# Editing a minibinder against a Rieske domain protein

The surface this binder covers is made mostly of loops and strands, where valine and leucine side chains lie among polar and acidic ones. It belongs to a Rieske (2Fe-2S) domain protein from Actinomycetes, and the binder is a helical miniprotein of 75 residues. All structures and binding effects described here are computed, and none is measured in a laboratory.

The target sequence: MTASTTTTHAVCPASELPFGEGRTYVVDGQQVALFRHRSGRVSAVQAACPHAGGPLADGQVDEGVVVCPLHLNAFDLRTGESTTGQDPIAVHPCSVGDDGVVSVVL

The starting binder: MTAREYRELIARRARERAEMFERRGNRRLSENMRAILAFAEEGINERTAERFAREVPRTVARVMRIRLDQVRRLQ

Backbone model:
Amino acid sequence: MTASTTTTHAVCPASELPFGEGRTYVVDGQQVALFRHRSGRVSAVQAACPHAGGPLADGQVDEGVVVCPLHLNAFDLRTGESTTGQDPIAVHPCSVGDDGVVSVVL
Amino acid sequence: MTAREYRELIARRARERAEMFERRGNRRLSENMRAILAFAEEGINERTAERFAREVPRTVARVMRIRLDQVRRLQ
Repeated sequence: MTASTTTTHAVCPASELPFGEGRTYVVDGQQVALFRHRSGRVSAVQAACPHAGGPLADGQVDEGVVVCPLHLNAFDLRTGESTTGQDPIAVHPCSVGDDGVVSVVL
Repeated sequence: MTAREYRELIARRARERAEMFERRGNRRLSENMRAILAFAEEGINERTAERFAREVPRTVARVMRIRLDQVRRLQ
């Protein structure tokens, strides 16, 4: 368990994120995958799949699930739980501000 | 794992994910997974590589191609 101090970081304009794809950002030295869903909601999770380090931002994603491209492991973007028996992924709180900027809490 | 084992794993999981996305009502992602399945079942040739590159994100195709090449080299 990491230290309990958390900080809100402005990361990118939401408009930079293509619908249905993810992008990886370095936030406070930590790699985070951001996804913009067709609903307009944004998800933030760890960038690397726990199985073999696959890039989750390159995965297929819908409103609630991302599928890692290396071995097609699936993860719930709200809970972090795997449906395929992998360790869970970290899910980070995030929001889009009035100025259209995505912020992530680490 | 061998290239054959990787291909068989990807085929099985792509089918499962296509069915999952279909149940979730996401036809586009189901079709993407079925393109990955077809690529895994048919093997690499000019026709399937061209279809794969058009129908799935470039980064997915690149990652899968690199993995198959790496396993093939170790044999």

At the start, the binder's first helix runs along target residues V65, V67, H71 and L72, while its second covers target Q60. Each variant is made from the best design so far, called the reference, and compared with it.

## R to N at position 13, R to L at position 24

Should these two edits in helix 1 be avoided? Not necessarily; predicted binding is about the same, and the reference stays.

Binder N13 keeps the arginine's hydrogen bond to the backbone of target H71 and its contact with L72, but drops the bond to N73. Binder L24 gives up a salt bridge to target D62 and contact with V65. A new hydrogen bond from binder R28 to the backbone of target V61 may offset these losses.

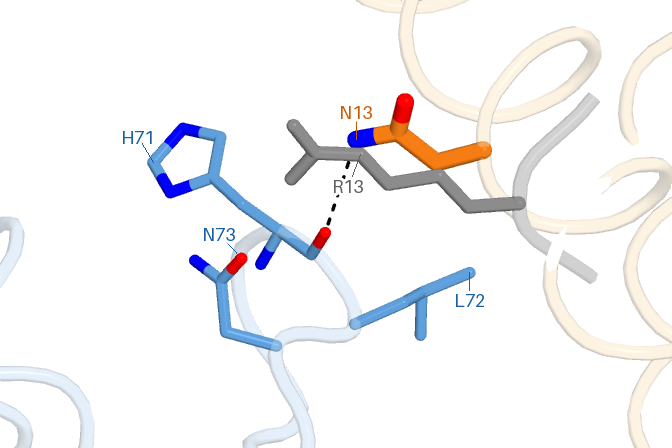
R to N at position 13, with the old side chain in gray, the new one in orange, and target H71, L72 and N73 in blue. Throughout, dashed lines are the polar contacts of just the one model drawn; the text follows the consensus of the predictions, so the two can differ.

## M to Q at position 1

Is the variant with Q at position 1 worse at binding than the reference? No, it is predicted to be better, and it becomes the reference.

The methionine has no lasting contact with the target, and the glutamine only grazes target H71. So faint a contact does not explain the gain.

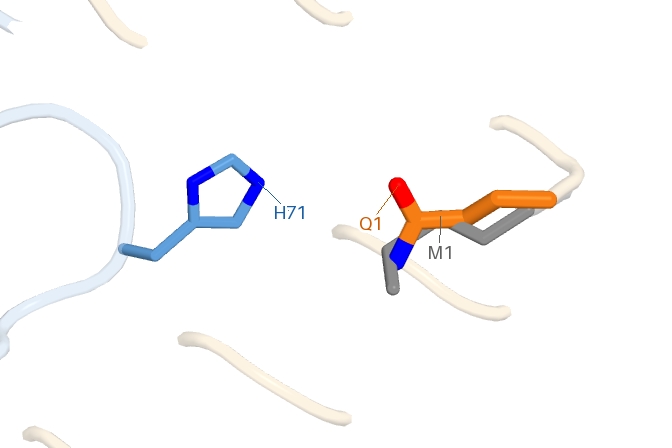
M to Q at position 1, beside target H71.

## E to R at position 41, T to Y at position 59

After these two edits, does binding go down? No, computed binding goes up, and both are carried forward.

Binder position 41, in helix 2, makes no steady target contact with either residue. At position 59, in helix 4, tyrosine rests against target E21 as threonine does. Elsewhere, contacts with target D58, V61 and L72 disappear. The contacts offer no clear reason for the gain, and neither edit can be credited alone.

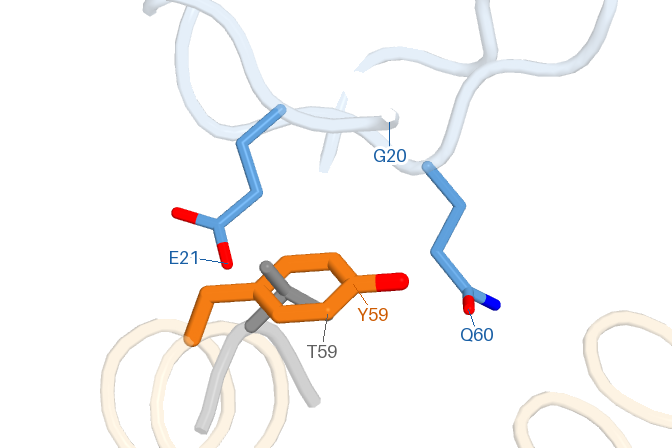
T to Y at position 59, with target G20, E21 and Q60.

## L to E at position 9, R to I at position 67

Should we steer clear of this pair? No, it improves modelled binding and gives a new reference.

Both positions loosen their own contacts. In helix 1, binder L9 lies against target H71, which E9 hardly reaches. In helix 4, binder R67 hydrogen-bonds to the backbone of target P69, which I67 only brushes. Packing along helix 1 also rearranges, with binder R13 meeting target H71, R17 meeting T84 and F21 meeting V65 as other contacts lapse, so the benefit may be indirect.

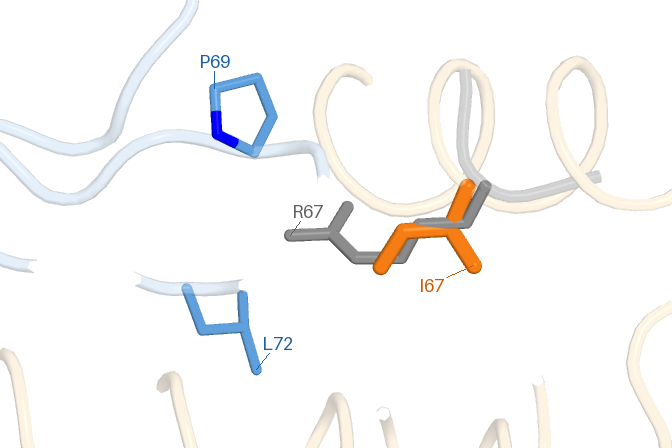
R to I at position 67, with target P69 and L72.

## Y to F at position 6, R to P at position 41

Does the variant with F6 and P41 bind less well than the reference? Yes, it is predicted to be far worse, and it is dropped.

Binder F6 still lies against target H71, but lacks the hydroxyl through which tyrosine bonds to the backbone of target L70. Position 41 remains out of contact, yet proline has no backbone NH and may distort helix 2, where binder I36 loses target L72. Either edit, or both, could cause the damage.

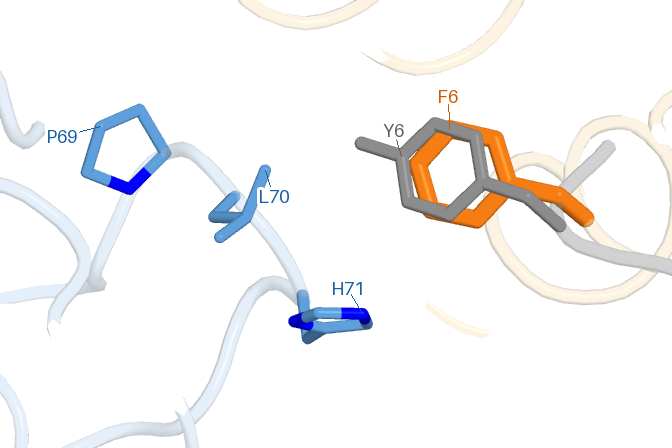
Y to F at position 6, with target P69, L70 and H71.

## R to K at position 58

With lysine at position 58, does binding fall? No, it is expected to stay level, and the reference is unchanged.

Binder R58, in helix 4, forms a salt bridge with target E21. The shorter lysine keeps the charge but loses the contact, which suggests that this bridge contributes little.

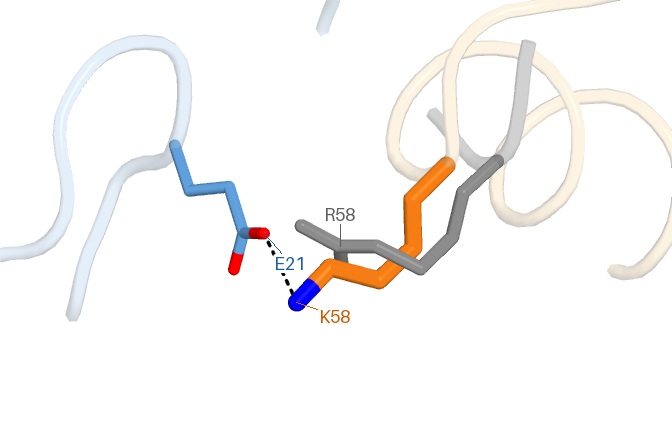
R to K at position 58, with target E21.

## N to F at position 32, I to A at position 66

Are these edits ones to avoid? Yes, predicted binding drops, and neither is kept.

In helix 2, binder F32 lies against target Q60 and V67 but cannot make the asparagine's hydrogen bond to Q60. In helix 4, binder I66 presses on target D58 and P69, whereas the small alanine only skims P69 and L70. The lost bond and the thinner packing are both plausible causes.

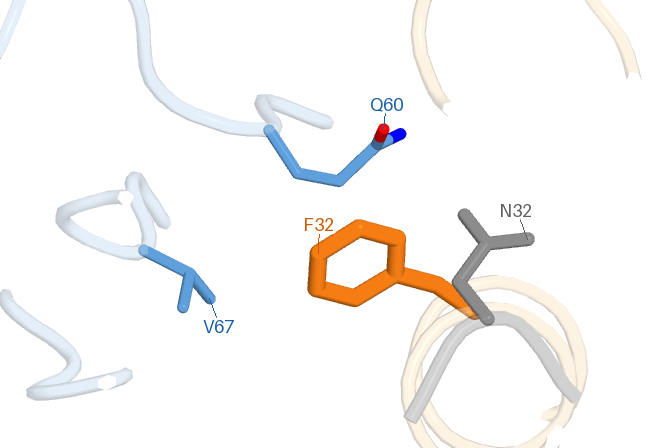
N to F at position 32, with target Q60 and V67.

## N to H at position 26, R to K at position 62

Is the variant with H26 and K62 a weaker binder than the reference? No, the two are computed to be comparable, so the reference stands.

In a binder loop, H26 trades the asparagine's hydrogen bond to target D62 for glancing contacts with D62 and V65. In helix 4, binder K62 keeps the arginine's salt bridge to target E21 and adds one to D58. Loss and gain may cancel.

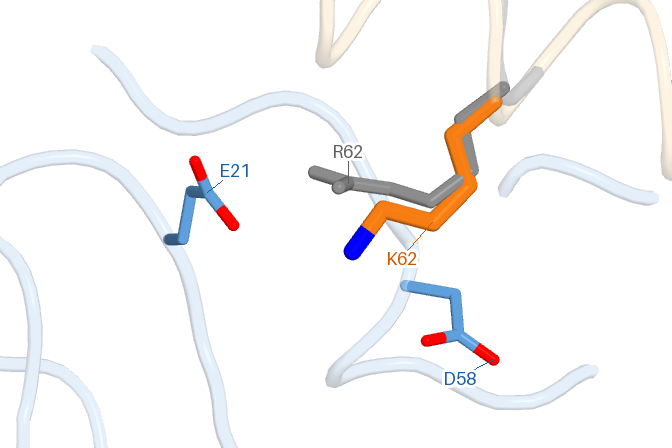
R to K at position 62, with target E21 and D58.

## Y to T at position 59

Does binding decline when position 59 returns to threonine? No, it is predicted to rise, and this variant becomes the reference.

Binder Y59 by now only grazes target Q60. The smaller T59 sits against target E21 and hydrogen-bonds to Q60 through both backbone and side chain, which may explain the gain. This casts doubt on tyrosine's part in the earlier paired improvement, although the surrounding sequence has since changed. R41 stays.

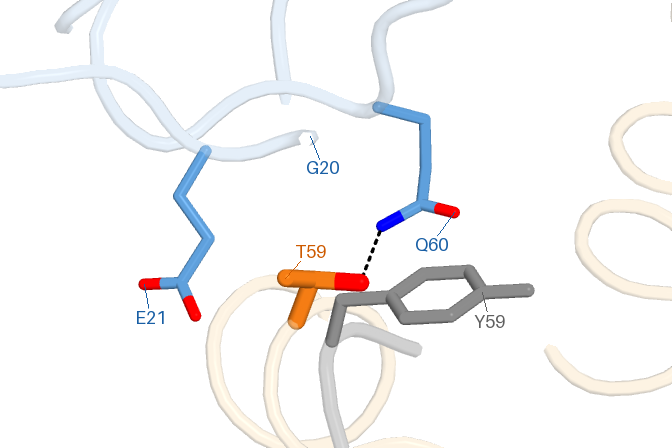
Y to T at position 59, with target G20, E21 and Q60.

## I to V at position 10, R to E at position 58

Should this combination be ruled out? Not necessarily; its modelled effect is neutral, and it is not adopted.

In helix 1, binder V10 is a carbon smaller than isoleucine and nearly loses touch with target L72. Binder E58 reverses the charge and breaks the bridge to target E21, which again looks dispensable.

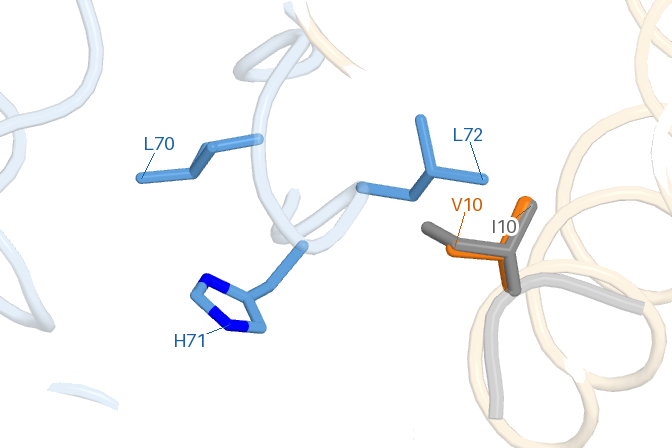
I to V at position 10, with target L70, H71 and L72.

## I to V at position 67

Is the V67 variant worse at binding than the reference? No, the predictions are similar, and I67 stays.

Both side chains merely brush target P69, so there is probably little packing to lose.

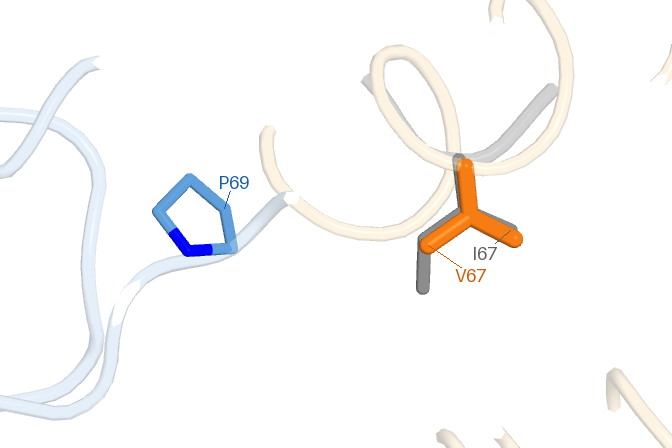
I to V at position 67, with target P69.

## R to H at position 17, I to V at position 66

After these edits, does binding weaken? No, computed binding holds level, and the reference remains.

In helix 1, binder H17 preserves the hydrogen bond to the backbone of target L72 but loses the arginine's packing against L72 and T84. Binder V66 keeps target P69 and exchanges D58 for L70. A branched side chain seems sufficient to cover this nonpolar patch.

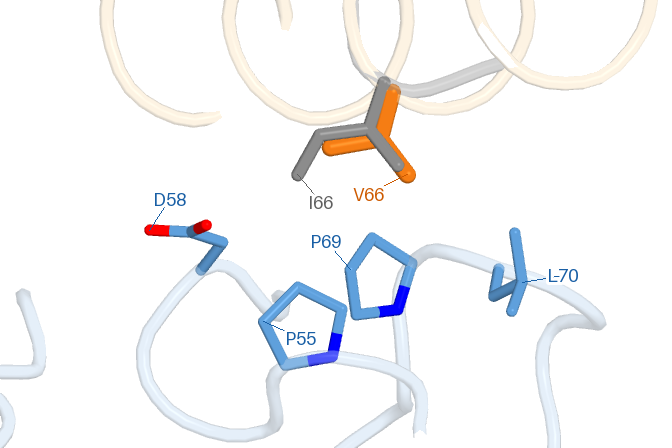
I to V at position 66, with target P55, D58, P69 and L70.

## R to E at position 47, Q to K at position 70

Should these changes of charge be avoided? Not necessarily; they are predicted to be neutral, and neither is carried forward.

Binder position 47, in helix 3, has no steady target contact either way. In helix 4, binder K70 lies against target L70 as glutamine does, probably through the methylene groups both possess.

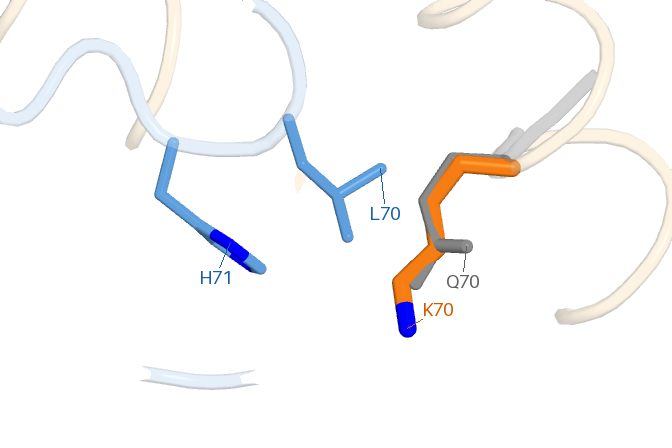
Q to K at position 70, with target L70 and H71.

## R to N at position 13, M to T at position 33

Does the variant with N13 and T33 bind worse than the reference? No, it is expected to bind better, and it takes over as the reference.

Binder N13 again holds the backbone of target H71 and touches L72 while releasing N73. In helix 2, binder T33 gives up the methionine's contacts with target Q60 and V67. Binder F21 moves from target V65 onto Q60 and D62, binder M20 picks up V65, and binder T59 loses its hydrogen bonds to Q60. Removing methionine may make room for this repacking, but neither edit is tested alone.

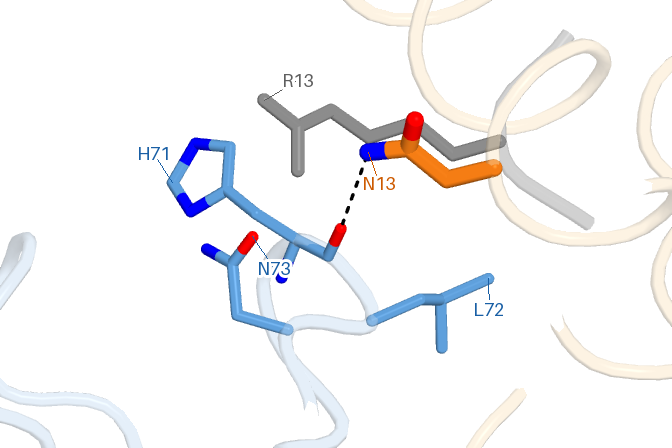
R to N at position 13, with target H71, L72 and N73.

## R to I at position 58

With isoleucine at position 58, does binding go down? No, it stays level in the prediction, and R58 is retained.

The salt bridge from this position to target E21 disappears, while binder R62 switches from target D58 to E21 and may compensate.

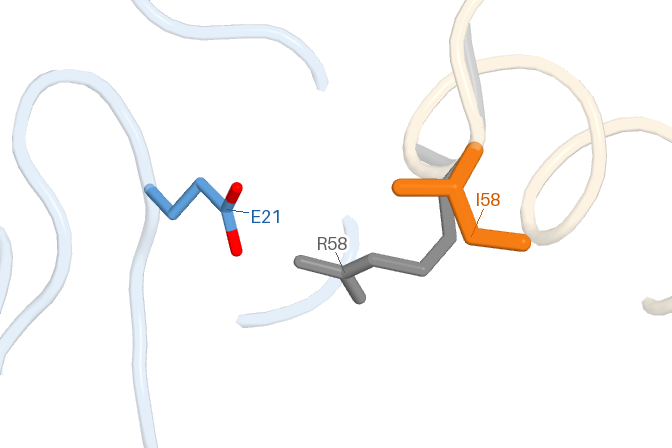
R to I at position 58, with target E21.

## F to L at position 21, T to H at position 59

Is this a pair to stay away from? Yes, modelled binding falls, and the variant is set aside.

Binder F21 spans target Q60, D62 and V67, whereas leucine finds no steady partner. Binder H59 only skims target E21 and Q60, where threonine rests firmly on E21. Binder I10, M20 and I66 lose contacts too. Loss of the broad aromatic ring is a plausible cause, though the histidine may share the blame.

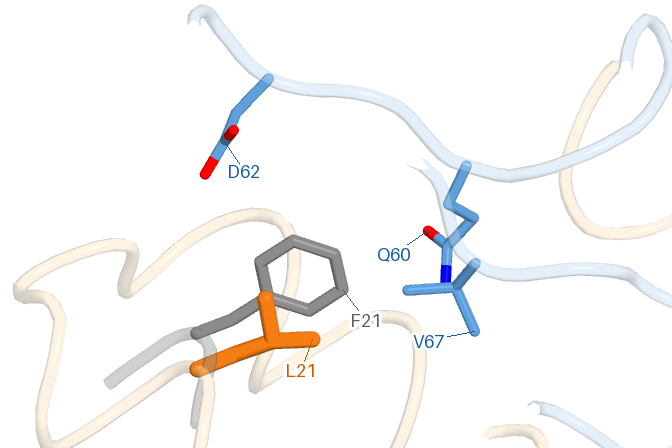
F to L at position 21, with target Q60, D62 and V67.

## A to V at position 14, I to Y at position 66

Is the variant with V14 and Y66 a poorer binder than the reference? Yes, far poorer by prediction, and both edits are discarded.

In helix 1, binder V14 presses on target L72, which alanine scarcely reaches. Binder Y66 keeps target L70 but loses D58 and P69. The whole binder shifts: its Y6 bonds to target H71 instead of the L70 backbone, and its I10 leaves H71 and L72. Added bulk at either edited position may push the helices out of place.

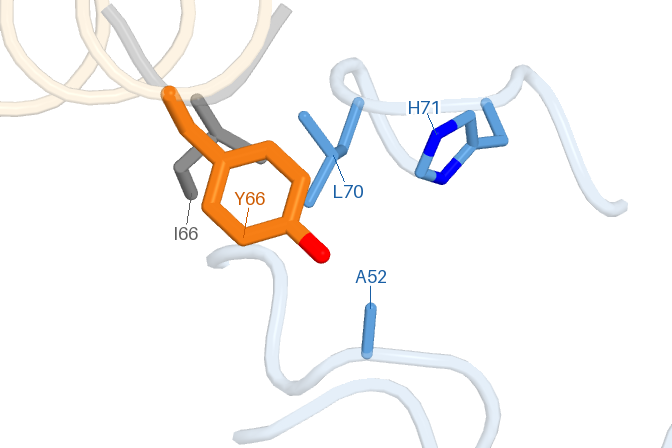
I to Y at position 66, with the old binder laid onto the new pose and target A52, L70 and H71 drawn.

## R to N at position 58, T to R at position 59

After these neighboring edits, does binding drop? No, it is computed to stay about the same, and the reference holds.

Binder N58 loses the salt bridge to target E21. Binder R59 takes it up, keeps the threonine's packing on E21, and bonds to the backbone of target A57 and G59. These extra polar contacts may only repay the cost of ordering a long side chain and stripping away its water.

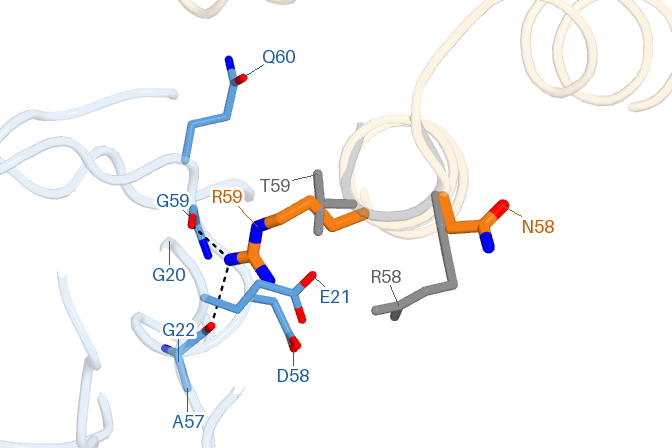
T to R at position 59 and R to N at position 58, with target residues including E21, A57, D58, G59 and Q60.

## The resulting design and what the target wants

The best design overall is the reference that gains N13 and T33, and its predicted binding is far better than that of the start. It carries M to Q at position 1, L to E at 9, R to N at 13, M to T at 33, E to R at 41 and R to I at 67.

Its sequence: QTAREYREEIARNARERAEMFERRGNRRLSENTRAILAFAREGINERTAERFAREVPRTVARVMRIILDQVRRLQ

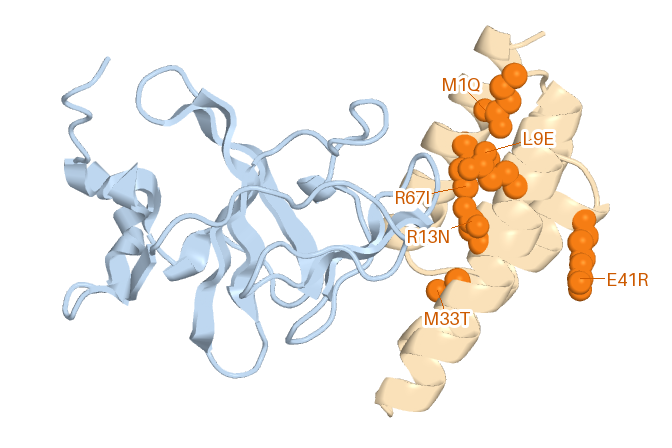
The whole final complex, with the target in pale blue, the binder in pale orange and the side chains that differ from the start as orange spheres.

The predictions favor a binder whose first helix hydrogen-bonds to the backbone of target L70, H71 and L72. That means tyrosine at binder position 6, asparagine or arginine at 13, and arginine or histidine at 17, with isoleucine or valine at 10. Further along, they favor aromatic F21 over target Q60, D62 and V67, with binder M20 and R24 beside target V65.

In helix 4, they favor a medium, branched nonpolar residue at binder position 66 against target P69 and L70, flanked by binder V63 and Q70. Threonine is preferred to tyrosine at 59, and arginine is tolerated there alongside N58. A basic residue at binder position 62 suits target E21 and D58, while position 58 accepts varied side chains.

The predictions disfavor the variants that combine F6 with a helix proline at 41, F32 with A66, L21 with H59, or added bulk at 14 and 66. Each warning comes from paired edits, so the share of any single residue remains uncertain.